# Side-chain swaps in a nanobody against a Pseudomonas LuxR-type protein

The starting design is a nanobody (VHH) seated against a mostly helical face of an HTH luxR-type domain-containing protein from Pseudomonas. All structures and binding changes here are computed by a model, and none is measured.

Target: MRTALVECLHARGSPLSDRELEVLKWSAMGKTAWEIGQLISISEPTVKFHFSNIYKKLQVTSRAQALSHTISHGWI

Starting nanobody: EVQLVESGGGLVQPGGSLRLSCTTSTSIFSLPVFGWYRQAPGKQRELVASIFDEANINYADSMKGRFTISRDNARNTVFLEMNNLTTEDTAVYYCNADEIDEDGDMTPYWGQGTQVTVSS

Modelled complex:
């Protein structure tokens, strides 16, 4: 049986976790990795770790591609 | 420009252990994320583990508890300790580094790979 956390992470059909979507929402508002870290109380390197995971999941390498992909699917 | 060189692969018996090393051509203090991936014959390349620091490590579910990723910034080296190996772990193992610039764009770097073969 899948845990409630795992079910929550896949509830929208998105491959991205809730934290990864949160990072992208701030990035869509023009926030830098450092600024995102301040906003959600994690380090800048941790934000960059999330970006790396996001880009690998979406098979993209640019912020613009990641945002375009995510917005077009309605995930943010 | 980052170059990654893997070493430590080879032939090992089931139940055995190997330690893979990946040395970078530049200081890894400037590279936020390292990873180990593997590709078995006829399969897609898959994540084994990724690391930024001791608090930011990700393991694929199938490797959890058997494999340990670590980094030694002073030696510009990332390690993968592999324990209790089975024939299903036979693959080419690739070191990966991701650089995220100030615009939020990722540049991935890959090594050439090192063969790990688990056979009786």
């Amino acid at each position: 049986m899948r845990t409630a956390l795992v079910e929550c992470l896949h509830a929208r059909g998105s491959p991205l976790s809730d934290r990864e979507l949160e990072v992208l929402k701030w990035s869509a508002m023009g926030k830098t990795a450092w600024e995102i870290g301040q906003l959600i109380s994690i380090s800048e390197p941790t934000v960059k770790f999330h970006f790396s995971n996001i880009y690998k999941k979406l098979q993209v390498t640019s912020r613009a591609q990641a945002l375009s992909h995510t917005i077009s699917h309605g995930w943010i | 420009e980052v170059q990654l060189v893997e070493s430590g692969g080879g032939l090992v018996q089931p139940g055995g252990s190997l330690r893979l090393s990946c040395t970078t051509s530049t200081s890894i203090f400037s590279l936020p994320v390292f990873g180990w991936y593997r590709q078995a014959p006829g399969k897609q390349r898959e994540l084994v583990a990724s690391i930024f620091d001791e608090a930011n490590i990700n393991y694929a579910d199938s490797m959890k508890g058997r494999f340990t990723i670590s980094r030694d910034n002073a030696r510009n080296t990332v390690f993968l300790e592999m324990n209790n190996l089975t024939t299903e772990d036979t693959a080419v193992y690739y070191c990966n580094a991701d650089e995220i610039d100030e615009d939020g764009d990722m540049t991935p770097y890959w090594g050439q790979g090192t063969q790990v073969t688990v056979s009786s």

Residues are numbered sequentially along each chain, without an antibody numbering scheme. The nanobody's CDR1 and CDR2 gather around target F49, while framework Y37 reaches target K56. CDR3 stretches from target K48, past S52, Y55 and K56, to the loop carrying T61 and S62.

Every swap is in the nanobody. Each mutant is compared with the parent, meaning the best design so far.

## Mutant 1: V33->I

What does a slightly longer side chain do in CDR1?

Prediction: V33->I is expected to leave binding about the same. Valine rests against target F49 and S52, and isoleucine touches the same pair. Both are branched and hydrophobic, and the extra carbon finds no new partner. The parent stays.

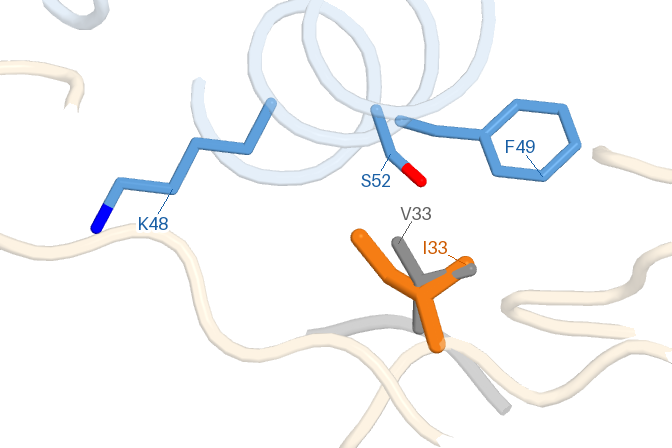
V33->I beside target K48, F49 and S52, with the old side chain in gray, the new one in orange and target residues in blue. These views use one predicted model apiece and draw its polar contacts as dashes; the text counts only contacts that most of the models share.

## Mutant 2: G104->I

What happens when a CDR3 glycine acquires a side chain?

Prediction: G104->I makes little difference to predicted binding. The backbone hydrogen bond to target Y55 survives, and isoleucine adds contacts with target A33, F51 and R63. However, nanobody I100 loses touch with Y55, so gain and loss may cancel. The swap is not kept.

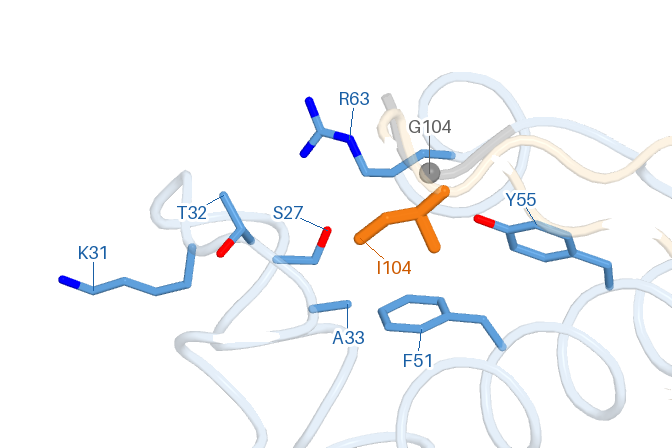
G104->I with target residues including A33, F51, Y55 and R63.

## Mutant 3: D98->E and I100->Y

How does CDR3 respond to two larger residues?

Prediction: Together, D98->E and I100->Y are predicted to impair binding. Glutamate keeps aspartate's hydrogen bond to target S52 and salt bridge with K56, but fits less snugly against S52. Tyrosine retains isoleucine's contacts with target K48, S52 and Y55 and adds F51.

Despite new contacts elsewhere, nanobody N96 and M106 both let go of target K56, and nanobody D105 leaves S62. The added bulk may disturb the loop's seating, though neither swap can be singled out. Both are dropped.

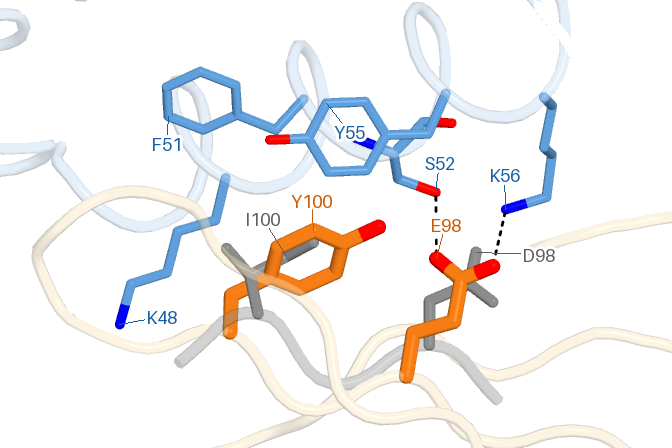
D98->E and I100->Y with target K48, F51, S52, Y55 and K56.

## Mutant 4: P32->E

What does an acid do next to a target lysine?

Prediction: P32->E is predicted to impair binding. The CDR1 proline lies against target K48, and glutamate replaces that contact with a salt bridge, while nanobody I100 loses target Y55. An exposed charge pair competes with water and may repay too little to cover the lost packing. The parent is unchanged.

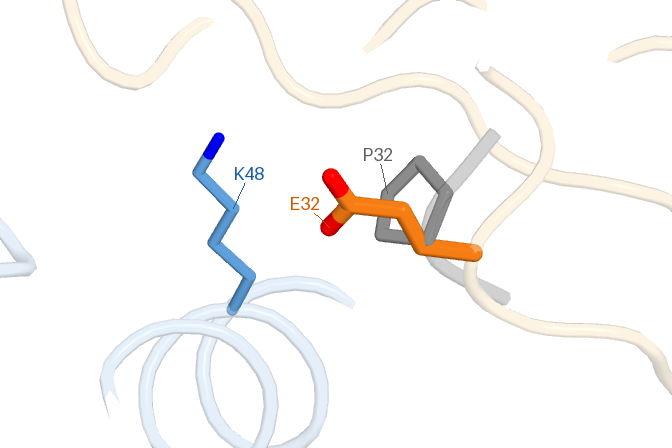
P32->E beside target K48.

## Mutant 5: D98->N

What follows when this CDR3 acid becomes an amide?

Prediction: D98->N is predicted to impair binding severely. Aspartate hydrogen-bonds to target S52 and pairs with K56, whereas neutral asparagine holds no lasting contact. The nanobody shifts and picks up other contacts, but its N96 and M106 lose target K56 and its V33 loses S52. The shapes are so similar that the missing charge is the likely cause. D98 stays.

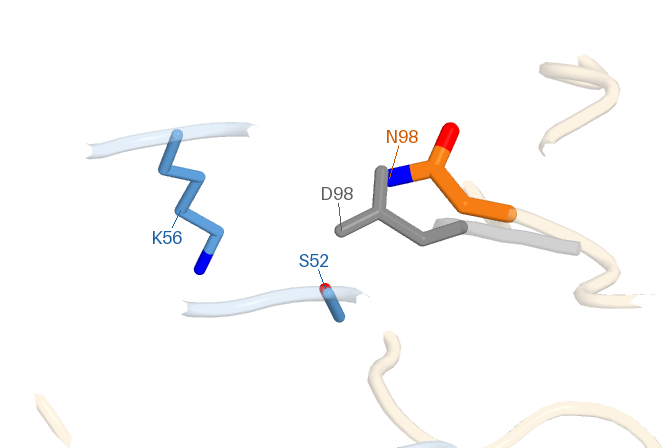
D98->N with target S52 and K56.

## Mutant 6: G104->I and D105->Y

How do two bulky neighbours fare in CDR3?

Prediction: G104->I with D105->Y is predicted to impair binding greatly. Position 104 loses its backbone hydrogen bond to target Y55 and only grazes the surface. Aspartate 105 sits against target S62 and bonds to the R63 backbone, but tyrosine leans on T61 instead. Nanobody N96 and I100 also lose their hydrogen bonds to the target.

Since G104->I alone is roughly neutral, suspicion falls on D105->Y or on the combination. Neither is kept.

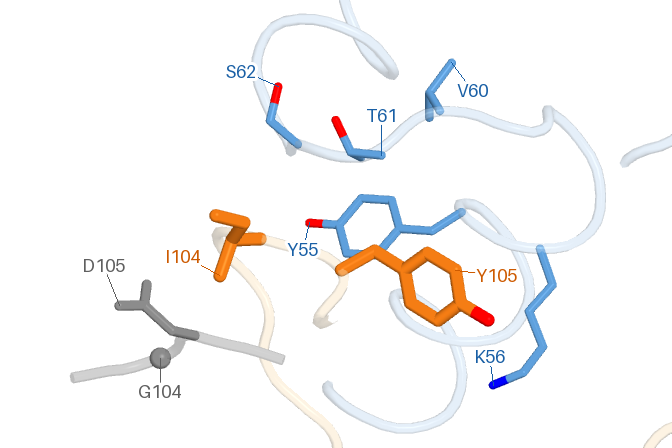
G104->I and D105->Y near target Y55, T61 and S62, with the old nanobody laid onto the new pose.

## Mutant 7: G104->P and D105->N

What about a proline and an amide at the same two positions?

Prediction: The pair G104->P and D105->N is predicted to impair binding sharply. The mutant has no reliable modelled placement, so its contacts cannot be read. Proline restricts a backbone that bonds to target Y55 in the parent, and asparagine removes the charge beside the R63 backbone. Either could matter, and the parent stands.

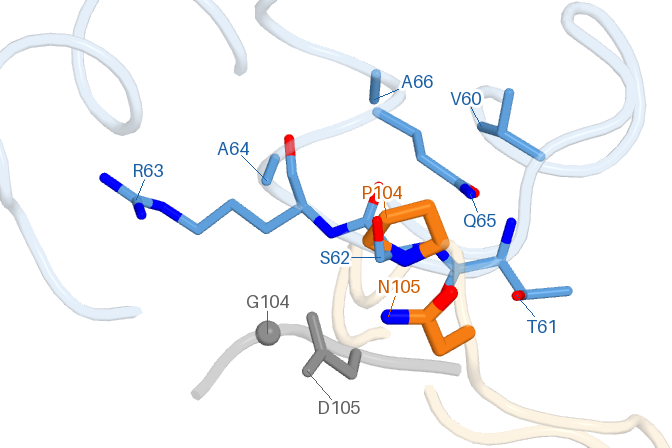
G104->P and D105->N near target T61, S62 and R63, with the mutant laid onto the parent's pose.

## Mutant 8: P32->L

What does leucine do in place of the CDR1 proline?

Prediction: P32->L is predicted to improve binding. Proline touches target K48, yet leucine has no persistent target partner, so the contacts do not explain the gain. Release from proline's rigidity cannot be the whole story, because glutamate offers that too. An uncharged, hydrophobic side chain may simply suit this loop better. This mutant becomes the parent.

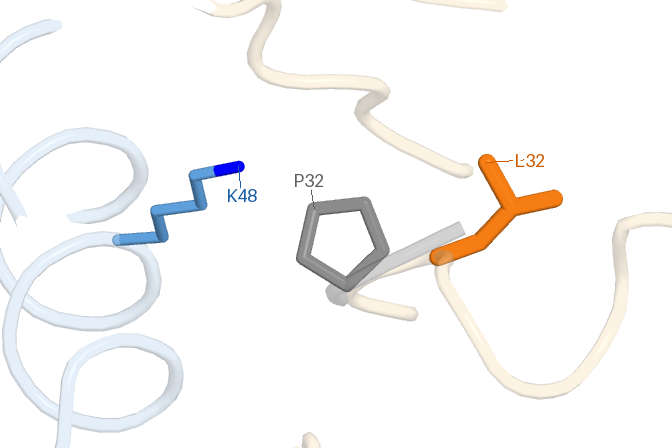
P32->L near target K48.

## Mutant 9: I57->L

Does side-chain branching matter at this CDR2 position?

Prediction: With I57->L, predicted binding is essentially unchanged. Both isomers merely brush target F49, so moving the branch probably alters little at the interface. I57 remains.

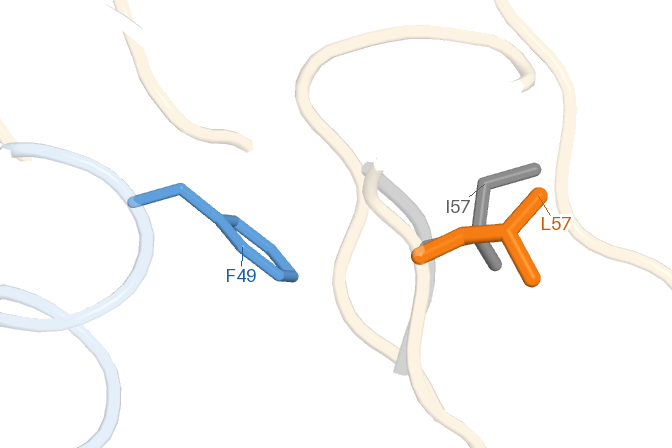
I57->L near target F49.

## Mutant 10: V33->I

What does this swap do with L32 next door?

Prediction: This time V33->I is predicted to improve binding. Isoleucine again meets target F49 and S52, as valine does, and nanobody M106 regains a contact with S52. The same swap is neutral beside P32, which suggests that the neighbouring residue affects how well the extra carbon fits. The parent now carries L32 and I33.

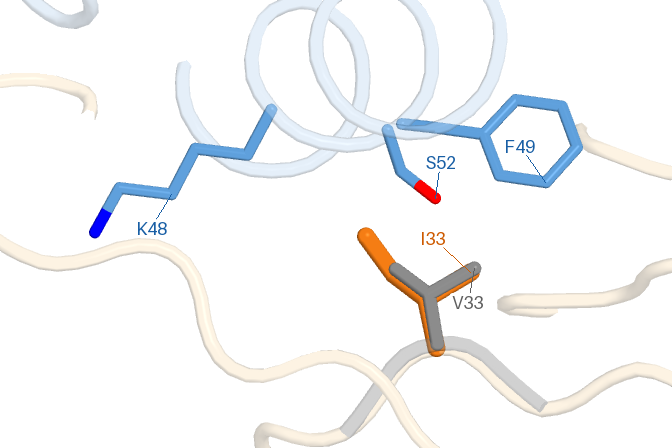
V33->I with target K48, F49 and S52.

## Mutant 11: D105->P

How does proline behave opposite the target's loop?

Prediction: D105->P is predicted to impair binding markedly. Aspartate's contact with target S62 and hydrogen bond to the R63 backbone give way to a faint touch on T61. Nanobody E102 finds target A33 and R63, but nanobody I33 loses S52, and D98 and I100 lose hydrogen bonds to S52 and K48.

Proline's side chain cannot hydrogen-bond and its ring constrains the backbone, which may explain why the disruption spreads. D105 is retained.

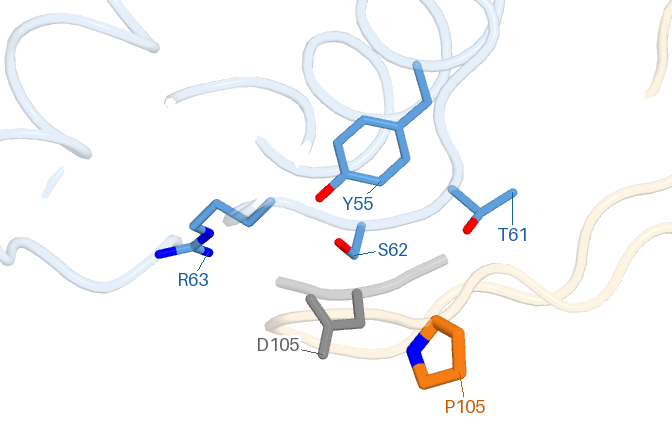
D105->P with target Y55, T61, S62 and R63.

## Mutant 12: E102->D

What does shortening this CDR3 acid do?

Prediction: E102->D is expected to have no appreciable effect on binding. Glutamate has no regular target partner, and aspartate only skims target K48. The charge is conserved and the position seems peripheral. The parent stays.

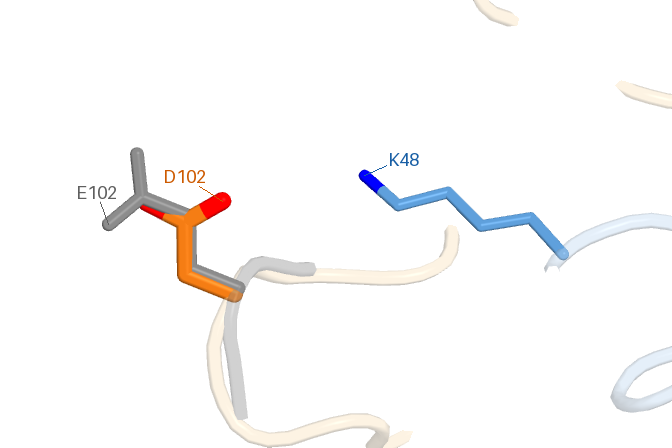
E102->D near target K48.

## Mutant 13: D98->N

How does the amide fare alongside L32 and I33?

Prediction: D98->N is again predicted to impair binding, though less drastically. The hydrogen bond to target S52 and the salt bridge with K56 fade to marginal contacts. Nanobody I100 gains target Y55, but nanobody Y37, N96 and M106 all lose K56. The acid appears to hold that lysine where its other partners can reach it. The swap is discarded.

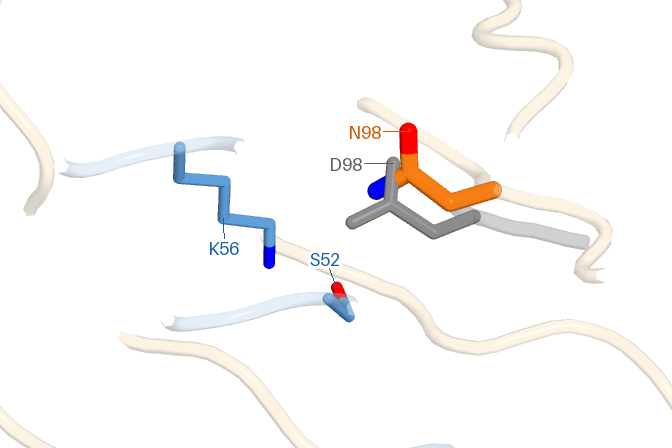
D98->N beside target S52 and K56.

## Mutant 14: N96->H

What happens when a polar ring replaces this CDR3 amide?

Prediction: N96->H is predicted to impair binding heavily. Asparagine hydrogen-bonds to target K56, while histidine hardly engages it. Nanobody Y37 loses its own bond to K56, and nanobody M106 loses both K56 and S52. The ring is probably too large or wrongly angled for this close cluster. N96 stays.

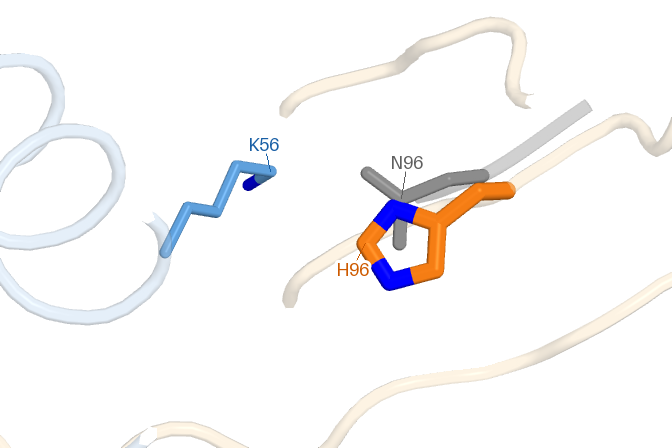
N96->H beside target K56.

## Mutant 15: F52->Y and E99->L

What comes of adding a hydroxyl in CDR2 and removing a charge in CDR3?

Prediction: F52->Y and E99->L are jointly predicted to improve binding. Tyrosine covers target P45 and F49 just as phenylalanine does, and neither residue at position 99 keeps a target contact. Nanobody S50 now meets F49, while nanobody I100 loses its backbone hydrogen bond to K48.

Fuller enclosure of F49 may help, but the credit cannot be divided between the swaps. Both enter the parent.

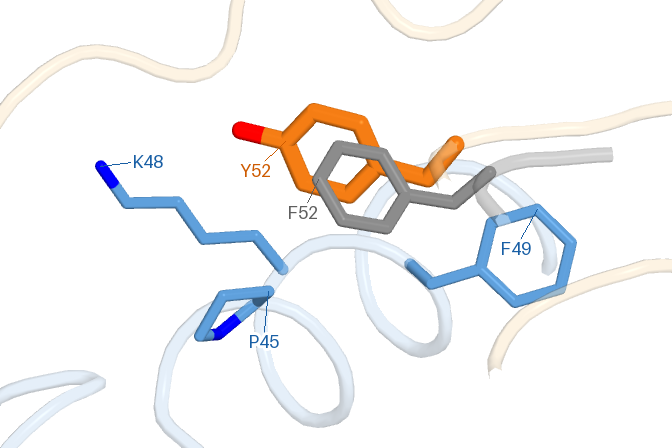
F52->Y with target P45, K48 and F49.

## Mutant 16: I100->K

What does a positive charge do in the middle of CDR3?

Prediction: I100->K is predicted to impair binding strongly. Isoleucine spans target K48, F51, S52 and Y55, whereas lysine keeps only K48 and F51. Nanobody N96 and M106 also lose target K56. A flexible, charged chain probably fills this partly aromatic patch poorly and may be repelled by the target's lysines. I100 stays.

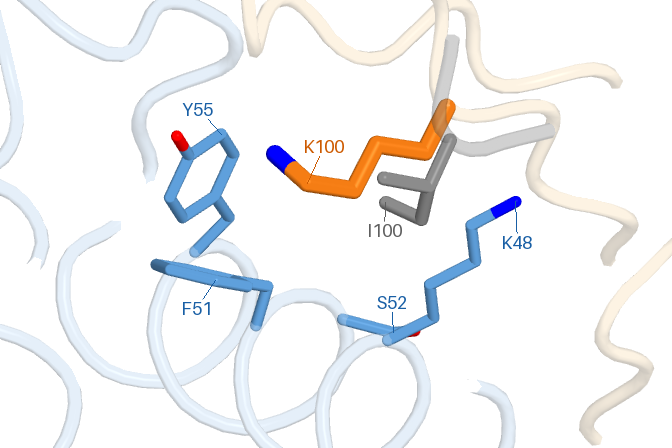
I100->K with target K48, F51, S52 and Y55.

## The resulting design

Mutant 15 is the best overall, carrying P32->L, V33->I, F52->Y and E99->L. It is predicted to bind far better than the starting design, and its interface is modelled with confidence.

Final nanobody: EVQLVESGGGLVQPGGSLRLSCTTSTSIFSLLIFGWYRQAPGKQRELVASIYDEANINYADSMKGRFTISRDNARNTVFLEMNNLTTEDTAVYYCNADLIDEDGDMTPYWGQGTQVTVSS

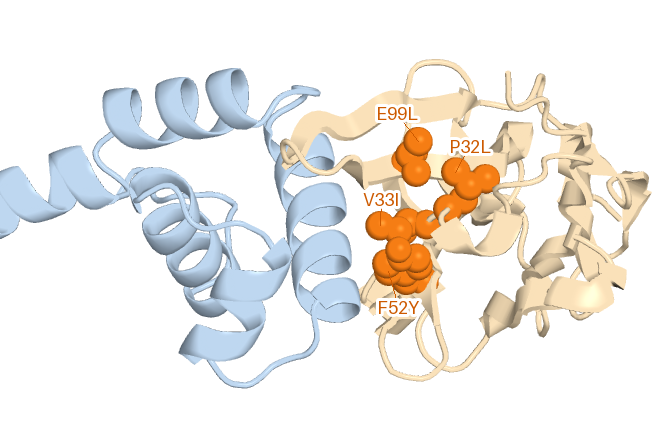
The whole final complex, with the target in pale blue, the nanobody in pale orange and side chains that differ from the start as orange spheres.

## What this target wants

The predictions favor a close cluster around target K56: an acid at nanobody position 98, a compact amide at 96, and Y37 and M106 alongside. D98 also hydrogen-bonds to target S52. Removing its charge or replacing N96 with histidine breaks up the cluster.

They also favor nonpolar cover for the target's aromatic residues. Nanobody I33 and Y52 lie against target F49, supported by S50, N56 and N58, and I100 rests against target F51 and Y55. Leucine is preferred at nanobody position 32, despite lacking a lasting contact.

Near the target's loop, the favored arrangement keeps nanobody D105 bonded to the R63 backbone, M106 paired backbone to backbone with T61, and the backbone at 104 bonded to Y55.

The nanobody swaps to avoid are glutamate at 32, lysine at 100, proline at 105, and the paired changes tried at 98 and 100 or at 104 and 105. Conservative swaps at 57 and 102 offer little. New contacts are no guarantee of better predicted binding, especially when existing ones around target K56 are lost.